Side-chain swaps in an antibody Fv against a DUF6877 protein

The starting design is an antibody Fv that sits against a mostly helical surface of a DUF6877 domain-containing protein from Carnobacteriaceae, touching it chiefly through the three heavy-chain loops.

Target sequence: MSYEKEIVKALENVPNDIALPVLMDINMRITGWIAGGGNPNDDYIKQQVRYAKNIGQKYGQQKKPLTAGKQSQ

Starting design: VH: EVQLQESGPSLVKPSQTLSLTCSVTGDSITSGFWNWIRKFPGNKLEYMGYIVYKGRTYYNPSLESRISITRDTSKNQYYLQLNSVTTEDTATYFCARISLSSELAYWGQGTTLTVSS VL: QAVVTQESALTTSPGETVTLTCRSSTGAVADGYSANWVQEKPDHLFTGLIGGTSNRFPGVPARFSGSLIGDKAALTITGAQTEDEAIYFCALINATGAVFGGGTKLTVL

Modelled complex:
């Protein structure tokens, strides 16, 4: 899966007032890196994927797990 | 690779709703940014908005009261609706993919839509 | 917002080097944006050429290059060919969409 698809998926369930500023920040970082001669496979790009996943974990609105159907509190 | 194709009517009457379809092949619209752009007579391009997976949208503020972008993931299609059209909405409409690195590599062929009585 | 300004027309000859420029009313074009170049040929045939200021898209001939010149983005065609006669749009793009210039009509005589 491309880094772009991973980032978009990671922010999928984040409310817009958080997701849009984060996406703009990530867009600026990646745009600057590539324009400066960076490579899409560089560790810096992997850092952006991790950042998006961390935001998703912290601010994501949890969906039900597909397994067993249990809801824990 | 990724190919985009616009379809819809070529003529719409004033005050009606313009509706267009973008059919995507070579990739799934379940991930990525899927855009609408239009070109007016006189070479002016206007960015209209995008949709990402799960229906998240961003609209050009100048159109926000009239525009709606939706999708059908089972058909791998996304749609433009523009309400309350006038003759000033006459344009060639394009669907396009813009990457997260802000690269506009893939364009549809465009479809010309005229708003006229 | 931003107003993106391009030359309205330029004329060149086969084999010559020509440079098109793109300026933003709000400052340096690279500040927060990806500068993109798009070619329009007759019958609304749009082809992306350059994104990220200098990143040439797959299949785009090597004679097309992108750069920054001060606050402006530049598209340079080194060794222009007759099929390069087209309208060239600059686009400044980020996650809030794109702002397009008015296009430069390039004539190759």
């Amino acid at each position: 899966m491309s880094y772009e698809k991973e980032i978009v998926k990671a922010l999928e369930n984040v409310p817009n007032d958080i997701a849009l500023p984060v996406l703009m920040d990530i867009n600026m970082r990646i745009t600057g890196w590539i324009a400066g001669g960076g490579n899409p496979n560089d560790d810096y790009i992997k850092q952006q994927v991790r950042y998006a996943k961390n935001i998703g974990q912290k601010y994501g609105q949890q969906k039900k797990p597909l397994t067993a159907g249990k809801q824990s509190q | 690779e990724v190919q985009l194709q616009e379809s819809g009517p070529s003529l719409v009457k004033p005050s009606q709703t313009l509706s267009l379809t973008c059919s995507v092949t070579g990739d799934s619209i379940t991930s990525g940014f899927w855009n609408w752009i239009r070109k007016f007579p006189g070479n002016k391009l206007e960015y209209m908005g995008y949709i990402v997976y799960k229906g998240r949208t961003y609209y050009n503020p100048s159109l926000e009261s009239r525009i709606s972008i939706t999708r059908d993931t089972s058909k791998n299609q996304y749609y433009l609706q523009l309400n309350s059209v006038t003759t000033e909405d006459t344009a060639t409409y394009f669907c396009a993919r813009i990457s997260l690195s802000s690269e506009l590599a893939y364009w549809g062929q465009g479809t010309t839509l005229t708003v006229s009585s | 917002q931003a107003v993106v300004t391009q030359e309205s027309a330029l004329t060149t000859s086969p084999g010559e080097t020509v440079t098109l420029t793109c300026r933003s009313s709000t400052g340096a074009v690279a500040d927060g944006y990806s500068a993109n170049w798009v070619q329009e040929k007759p019958d609304h045939l749009f082809t992306g050429l350059i994104g990220g200021t200098s990143n040439r898209f797959p299949g785009v001939p090597a004679r097309f290059s992108g750069s920054l010149i001060g606050d402006k983005a530049a598209l340079t065609i080194t060794g222009a060919q007759t099929e390069d006669e087209a309208i060239y749009f600059c686009a400044l793009i980020n996650a809030t969409g794109a702002v397009f210039g008015g296009g430069t009509k390039l004539t190759v005589l």

Heavy-chain residues carry the prefix H:, light-chain residues L:, and target residues none. Numbering is sequential along each chain and follows no antibody scheme.

In CDR-H3, H:Leu100 lies among the target's helices, H:Arg97 forms a salt bridge with Glu4, and H:Ser102 hydrogen-bonds to Asn27. CDR-H1 meets Lys5 and Leu23, CDR-H2 reaches Glu12, Val14 and Asn16, and L:Ala95 rests against Met24 and Asn27.

All structures and effects here come from computer prediction, and none is confirmed by experiment. Each trial makes one swap in the incumbent, the best design so far, and is compared with it.

The first trial is H:Leu100→Gly. The leucine packs against Glu4, Ile7, Asn27 and Ile30, and its backbone hydrogen-bonds to Glu4 and Asn27. The swap is predicted to impair binding severely. No reliable pose emerges, so new contacts cannot be read. Removing the side chain probably empties a hydrophobic site and loosens the loop.

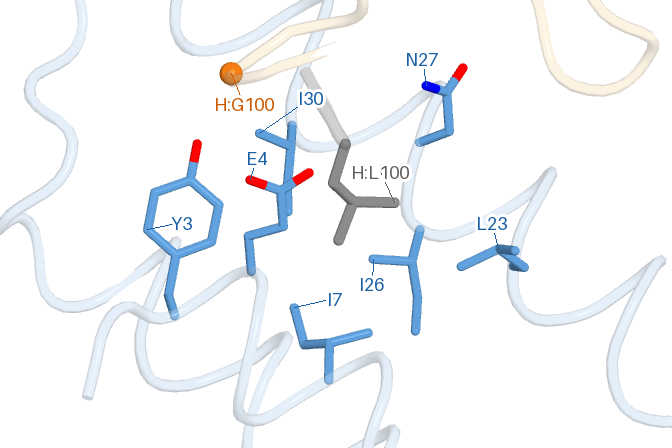
H:Leu100→Gly laid onto the earlier pose near Glu4, Ile7, Asn27 and Ile30, with the old side chain gray, the new residue orange and target residues blue. Dashes in these pictures mark polar contacts in a single prediction; the text goes by what most predictions agree on, which may be fewer bonds.

H:Ser31→Trp changes a CDR-H1 residue that touches only Lys5. The predicted effect is positive, and the variant becomes the incumbent. Tryptophan covers Lys5, Val8 and Lys9, although H:Phe33 loses Leu23. The broad ring likely buries valine and the hydrocarbon stems of the lysines, which serine is too small to do.

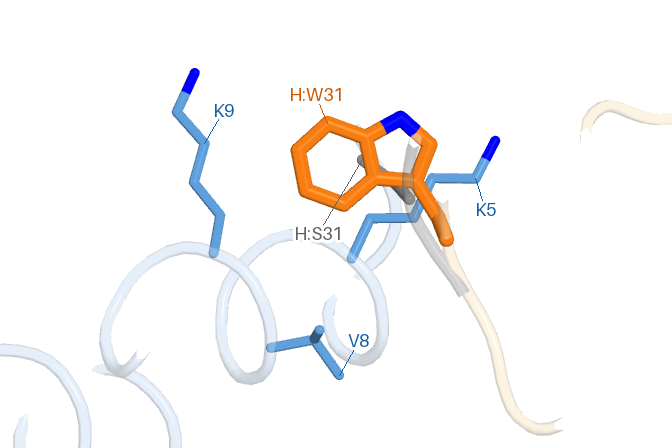
H:Ser31→Trp with Lys5, Val8 and Lys9.

In CDR-H3, H:Ser99→Gly replaces a serine that only grazes Glu4 and Asn27. This variant is expected to be a much weaker binder. Glycine makes the same faint contacts, while neighbouring H:Leu100 loses Ile30. The serine may matter mainly for loop shape, since glycine frees the backbone to adopt more conformations.

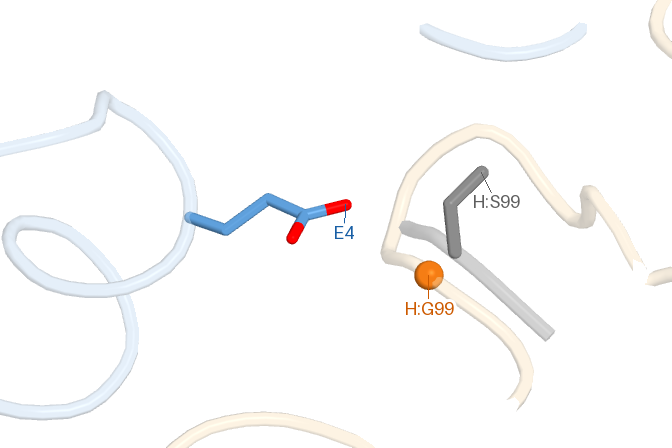
H:Ser99→Gly with Glu4.

H:Tyr53→Phe removes the hydroxyl from a CDR-H2 ring lying against Val8 and Glu12. The swap is predicted to improve binding and is carried forward. Phenylalanine contacts Val8, Leu11 and Leu23. Elsewhere, H:Leu100 gains Leu23, and H:Phe33 takes over Met24 from L:Ala95. Without its polar tip, the ring probably settles more easily among these aliphatic side chains.

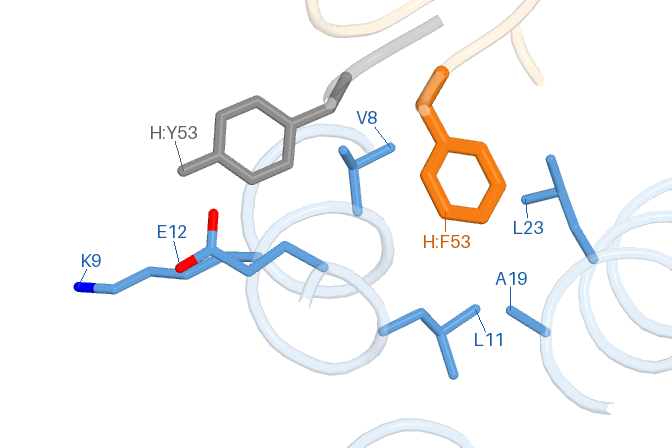
H:Tyr53→Phe with Val8, Leu11, Glu12 and Leu23.

Next is H:Phe33→Leu, at the CDR-H1 ring now resting on Met24. The predicted effect is negative. Leucine merely brushes Asn27, and H:Lys54 loses its hydrogen bonds to the Glu12 and Val14 backbone, though H:Arg56 picks up the latter. Leucine may lack the reach and flat face needed to cover the methionine.

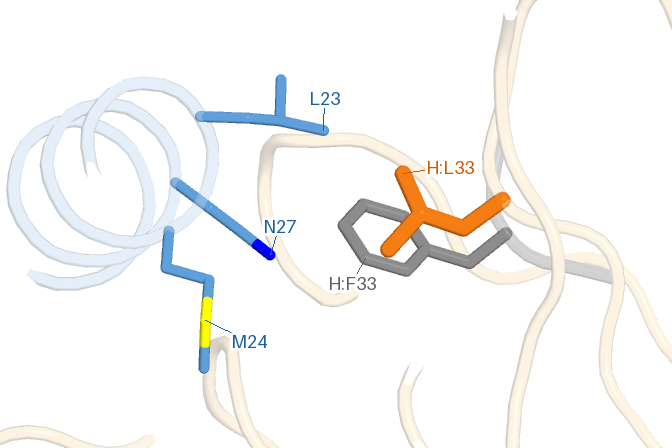
H:Phe33→Leu with Leu23, Met24 and Asn27.

H:Lys54→Arg alters the CDR-H2 residue that makes those two backbone bonds and lies against Asn16. A weaker binder is expected. Arginine keeps all these contacts, and the only loss is H:Phe33 on Met24. The local contacts do not explain the result, though the bulkier head may shift the fit.

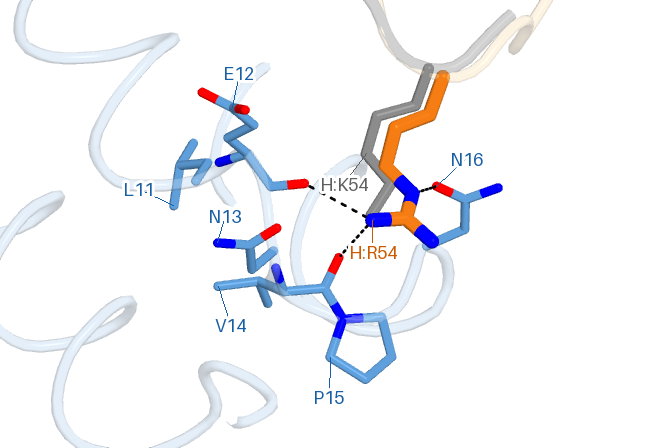
H:Lys54→Arg with Glu12, Val14 and Asn16.

At the base of CDR-H3, H:Arg97→Tyr replaces the salt-bridge partner of Glu4. This is predicted to impair binding. Tyrosine hydrogen-bonds to Glu4, and H:Phe33 again loses Met24. A neutral hydroxyl is probably a poorer match for the carboxylate than a positive charge.

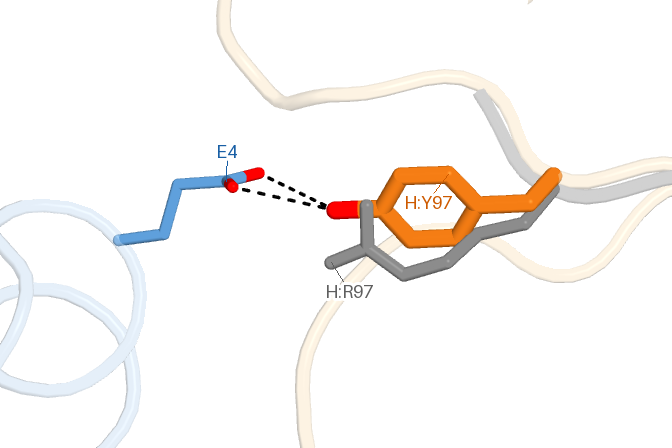
H:Arg97→Tyr with Glu4.

H:Ser101→Phe enlarges a CDR-H3 residue in light contact with Tyr3, Asn27, Ile30, Thr31 and Ile34. The variant is expected to be a weaker binder. The ring packs against Ile30, Pro40 and Ile45, and L:Ala30 meets Ala35, but L:Thr53 loses its hydrogen bond to the Ala35 backbone. The added bulk may displace the light chain, costing more than the packing gains.

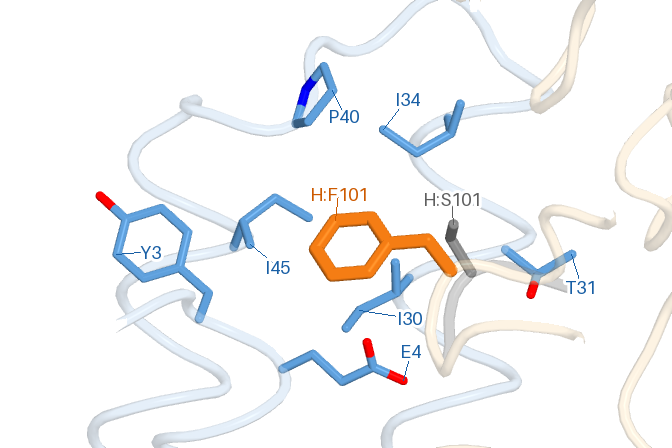
H:Ser101→Phe with Ile30, Ile34, Pro40 and Ile45.

H:Glu103→Gln neutralises a CDR-H3 residue that just skims Ile34. The predicted effect is strongly negative. Glutamine skims Ile34 too, while H:Phe33 yields Met24 to L:Ala95 and H:Lys54 loses Asn16. Direct contacts cannot account for so large a drop, and the charge may instead help organise the antibody's own loops.

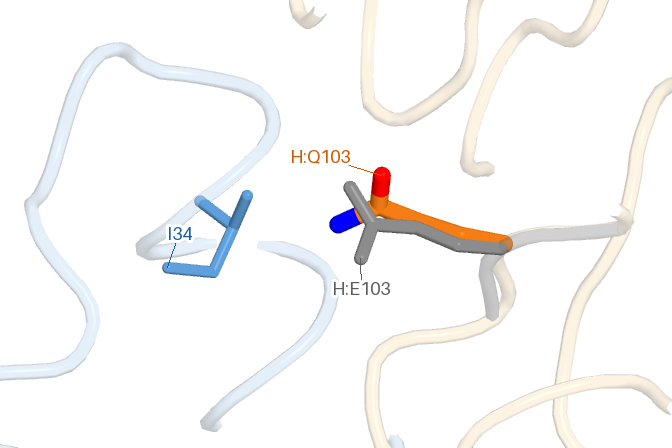
H:Glu103→Gln with Ile34.

With H:Phe53→Leu, an aliphatic side chain replaces the ring on Val8, Leu11 and Leu23. Predicted binding is essentially unchanged, so phenylalanine stays. Leucine contacts Ala19 and Leu23, H:Val52 also reaches Leu23, and H:Lys54 trades Val14 and Asn16 for a hydrogen bond to Asn13. The site seems to need nonpolar character more than an aromatic ring.

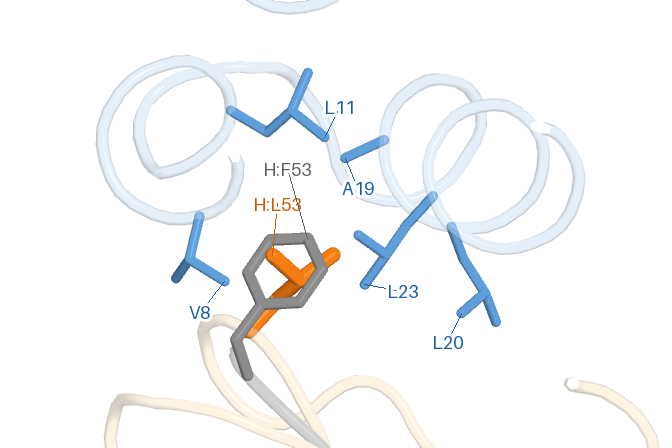
H:Phe53→Leu with Val8, Leu11, Ala19 and Leu23.

H:Ser99→Gly returns, now in an incumbent carrying H:Phe53, where the serine still only grazes Glu4 and Asn27. It is predicted to impair binding sharply. Glycine retains those faint contacts, and L:Ala95 regains Met24. No contact is lost this time, which favors loop shape over the earlier loss of Ile30 as the explanation.

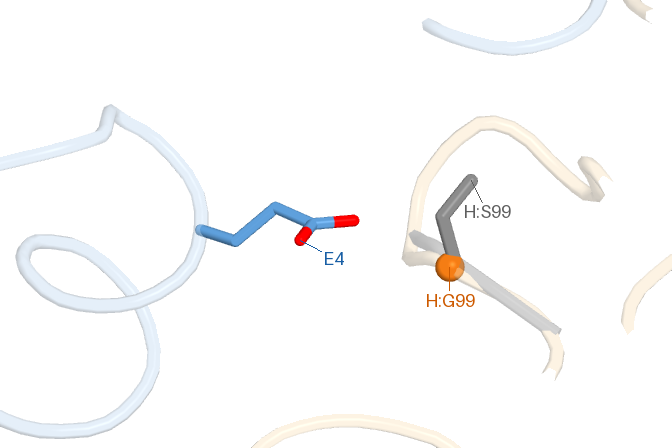
H:Ser99→Gly with Glu4.

H:Arg56→Lys changes a CDR-H2 residue lying against Asn16 and Leu20. The variant is expected to be a stronger binder and becomes the incumbent. Lysine keeps only Leu20, but H:Phe53 adds Glu12 and the H:Gly32 backbone gains a hydrogen bond to Glu4. The slimmer side chain may let both loops seat more closely.

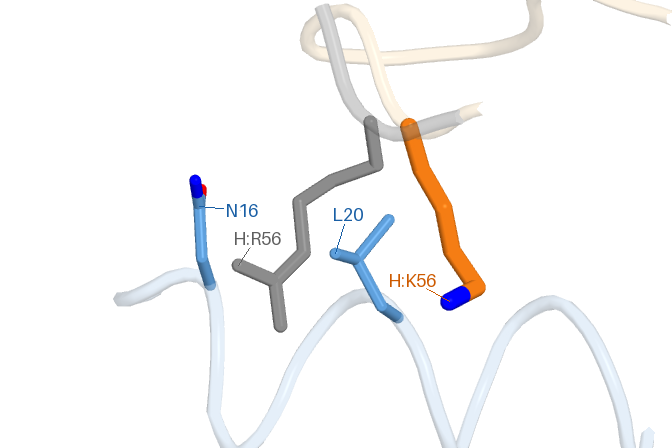
H:Arg56→Lys with Asn16 and Leu20.

H:Ser101→Tyr revisits the serine loosely surrounded by Tyr3, Asn27, Ile30, Thr31 and Ile34. Here the predicted effect is negative. Tyrosine reaches Ile30, Pro40 and Ile45, as phenylalanine does, but the hydrogen bonds from L:Thr53 to Ala35 and H:Gly32 to Glu4 disappear. A hydroxyl apparently does nothing to relieve the crowding.

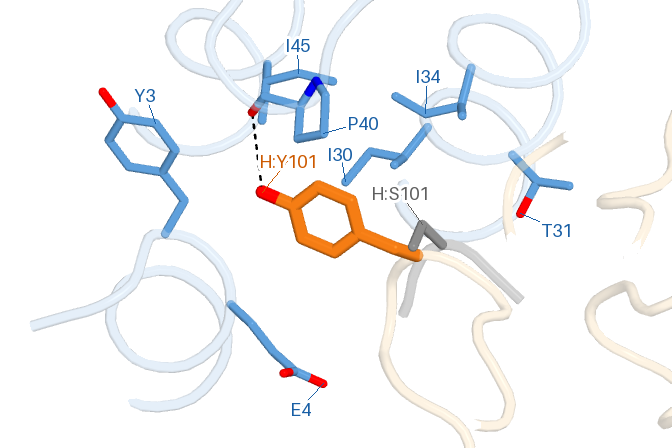
H:Ser101→Tyr with Ile30, Ile34, Pro40 and Ile45.

H:Ser101→Leu tries a branched side chain in place of the same lightly touching serine. A far weaker binder is expected. Leucine contacts Ile30 and Pro40, and the L:Thr53 bond to Ala35 breaks once more. All three larger residues share that loss, suggesting that bulk disturbs the fit, although it does not explain why leucine fares worst.

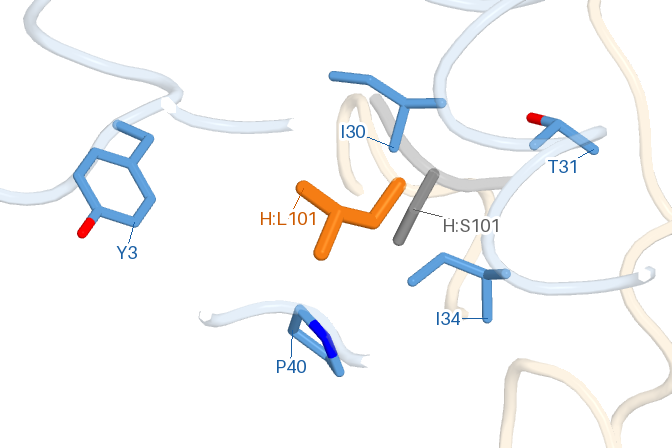
H:Ser101→Leu with Ile30, Ile34 and Pro40.

H:Phe53→Tyr restores the hydroxyl to the ring now touching Val8, Leu11, Glu12 and Leu23. The swap is predicted to impair binding greatly. Tyrosine keeps these contacts and adds Ala19, but H:Lys54 loses its hydrogen bonds to Val14 and Asn16. Since phenylalanine and leucine are both tolerated, the likely problem is a polar group pushed into a nonpolar patch.

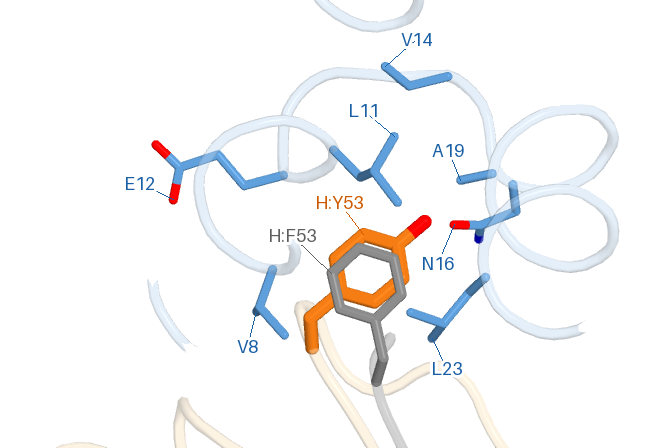
H:Phe53→Tyr with Val8, Leu11, Glu12, Ala19 and Leu23.

H:Leu100→Phe enlarges the residue now packed against Glu4, Ile7, Leu23 and Asn27. The predicted effect is neutral, and leucine is retained. Phenylalanine contacts Tyr3, Glu4, Ile7, Val8 and Leu23 and keeps both backbone hydrogen bonds, while H:Gly32 loses its bond to Glu4. Either large hydrophobic residue seems to fill the site adequately.

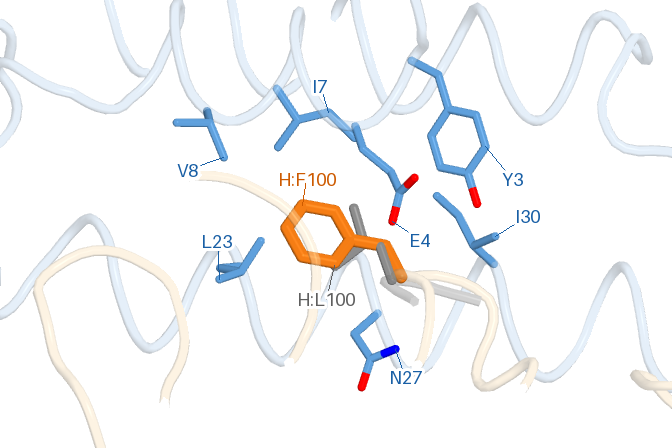
H:Leu100→Phe with Tyr3, Glu4, Ile7, Val8 and Leu23.

In CDR-L3, L:Ala95→Tyr replaces an alanine that by now scarcely reaches Met24 and Asn27. The variant is expected to bind about as well as the incumbent, which stays. Tyrosine rests on Met24, but H:Phe33 already covers that residue, so a second ring may add little.

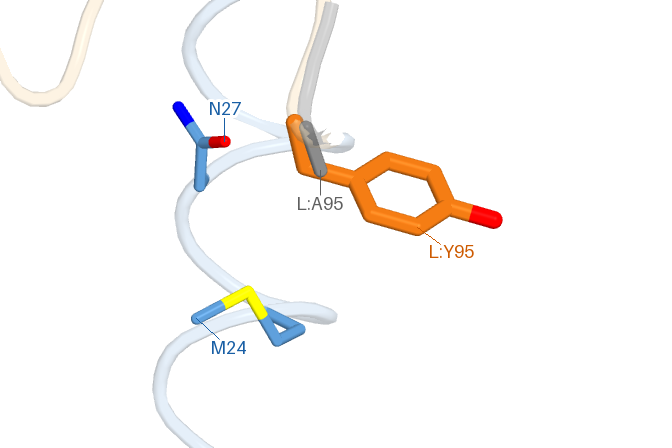
L:Ala95→Tyr with Met24 and Asn27.

H:Asp27→Glu lengthens a CDR-H1 side chain whose original salt bridge with Lys5 has faded to a marginal contact. This swap is predicted to impair binding. Glutamate finds no stable target partner, and H:Gly32 loses its bond to Glu4. The shorter aspartate may better support the loop's shape.

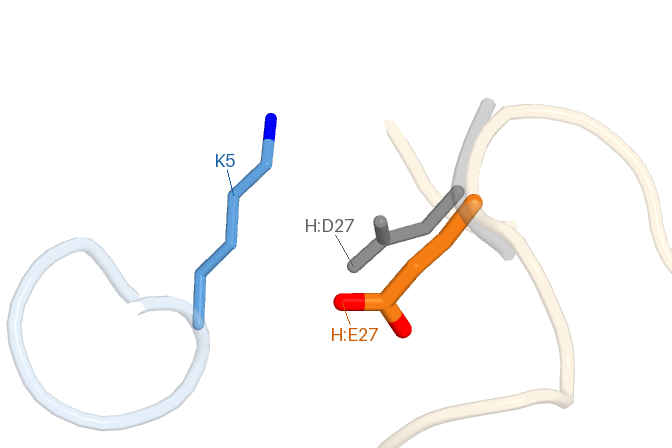
H:Asp27→Glu with Lys5.

The best design overall carries H:Ser31→Trp, H:Tyr53→Phe and H:Arg56→Lys. It is expected to be a much stronger binder than the starting design, and its interface is modelled with confidence.

Final design: VH: EVQLQESGPSLVKPSQTLSLTCSVTGDSITWGFWNWIRKFPGNKLEYMGYIVFKGKTYYNPSLESRISITRDTSKNQYYLQLNSVTTEDTATYFCARISLSSELAYWGQGTTLTVSS VL: QAVVTQESALTTSPGETVTLTCRSSTGAVADGYSANWVQEKPDHLFTGLIGGTSNRFPGVPARFSGSLIGDKAALTITGAQTEDEAIYFCALINATGAVFGGGTKLTVL

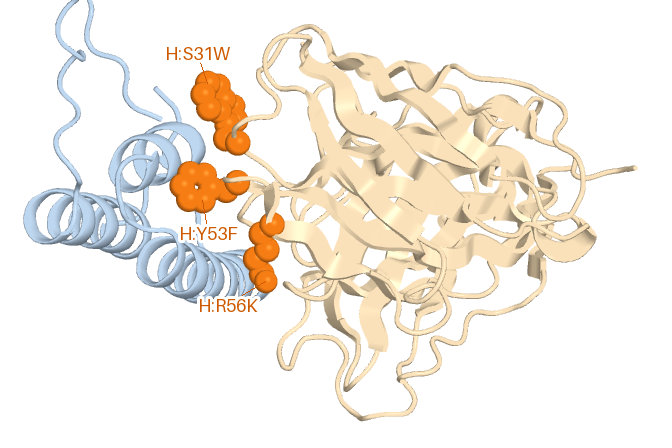
The whole final complex, with the target pale blue, the binder pale orange and side chains that differ from the start shown as orange spheres.

For this target, the predictions favor hydrophobic cover of the helical face. That means leucine or phenylalanine at H:100 against Ile7 and Leu23, phenylalanine or leucine at H:53 near Leu23, tryptophan at H:31 over Lys5 and Val8, and phenylalanine at H:33 on Met24.

Around that core they favor specific polar partners. Glu4 takes a salt bridge from H:Arg97 and backbone hydrogen bonds from H:Gly32 and H:Leu100. Lysine is preferred to arginine both at H:54, which bonds to the Glu12 and Val14 backbone, and at H:56, beside Leu20. H:Ser102 bonds to Asn27 and Thr31, and L:Thr53 to Ala35, though neither is varied here.

The predictions disfavor a hydroxyl on the H:53 ring, bulk at H:101, and glycine at H:99 or H:100. They also favor keeping H:Asp27 and especially H:Glu103, because a residue that hardly touches the target can still matter to the modelled fit.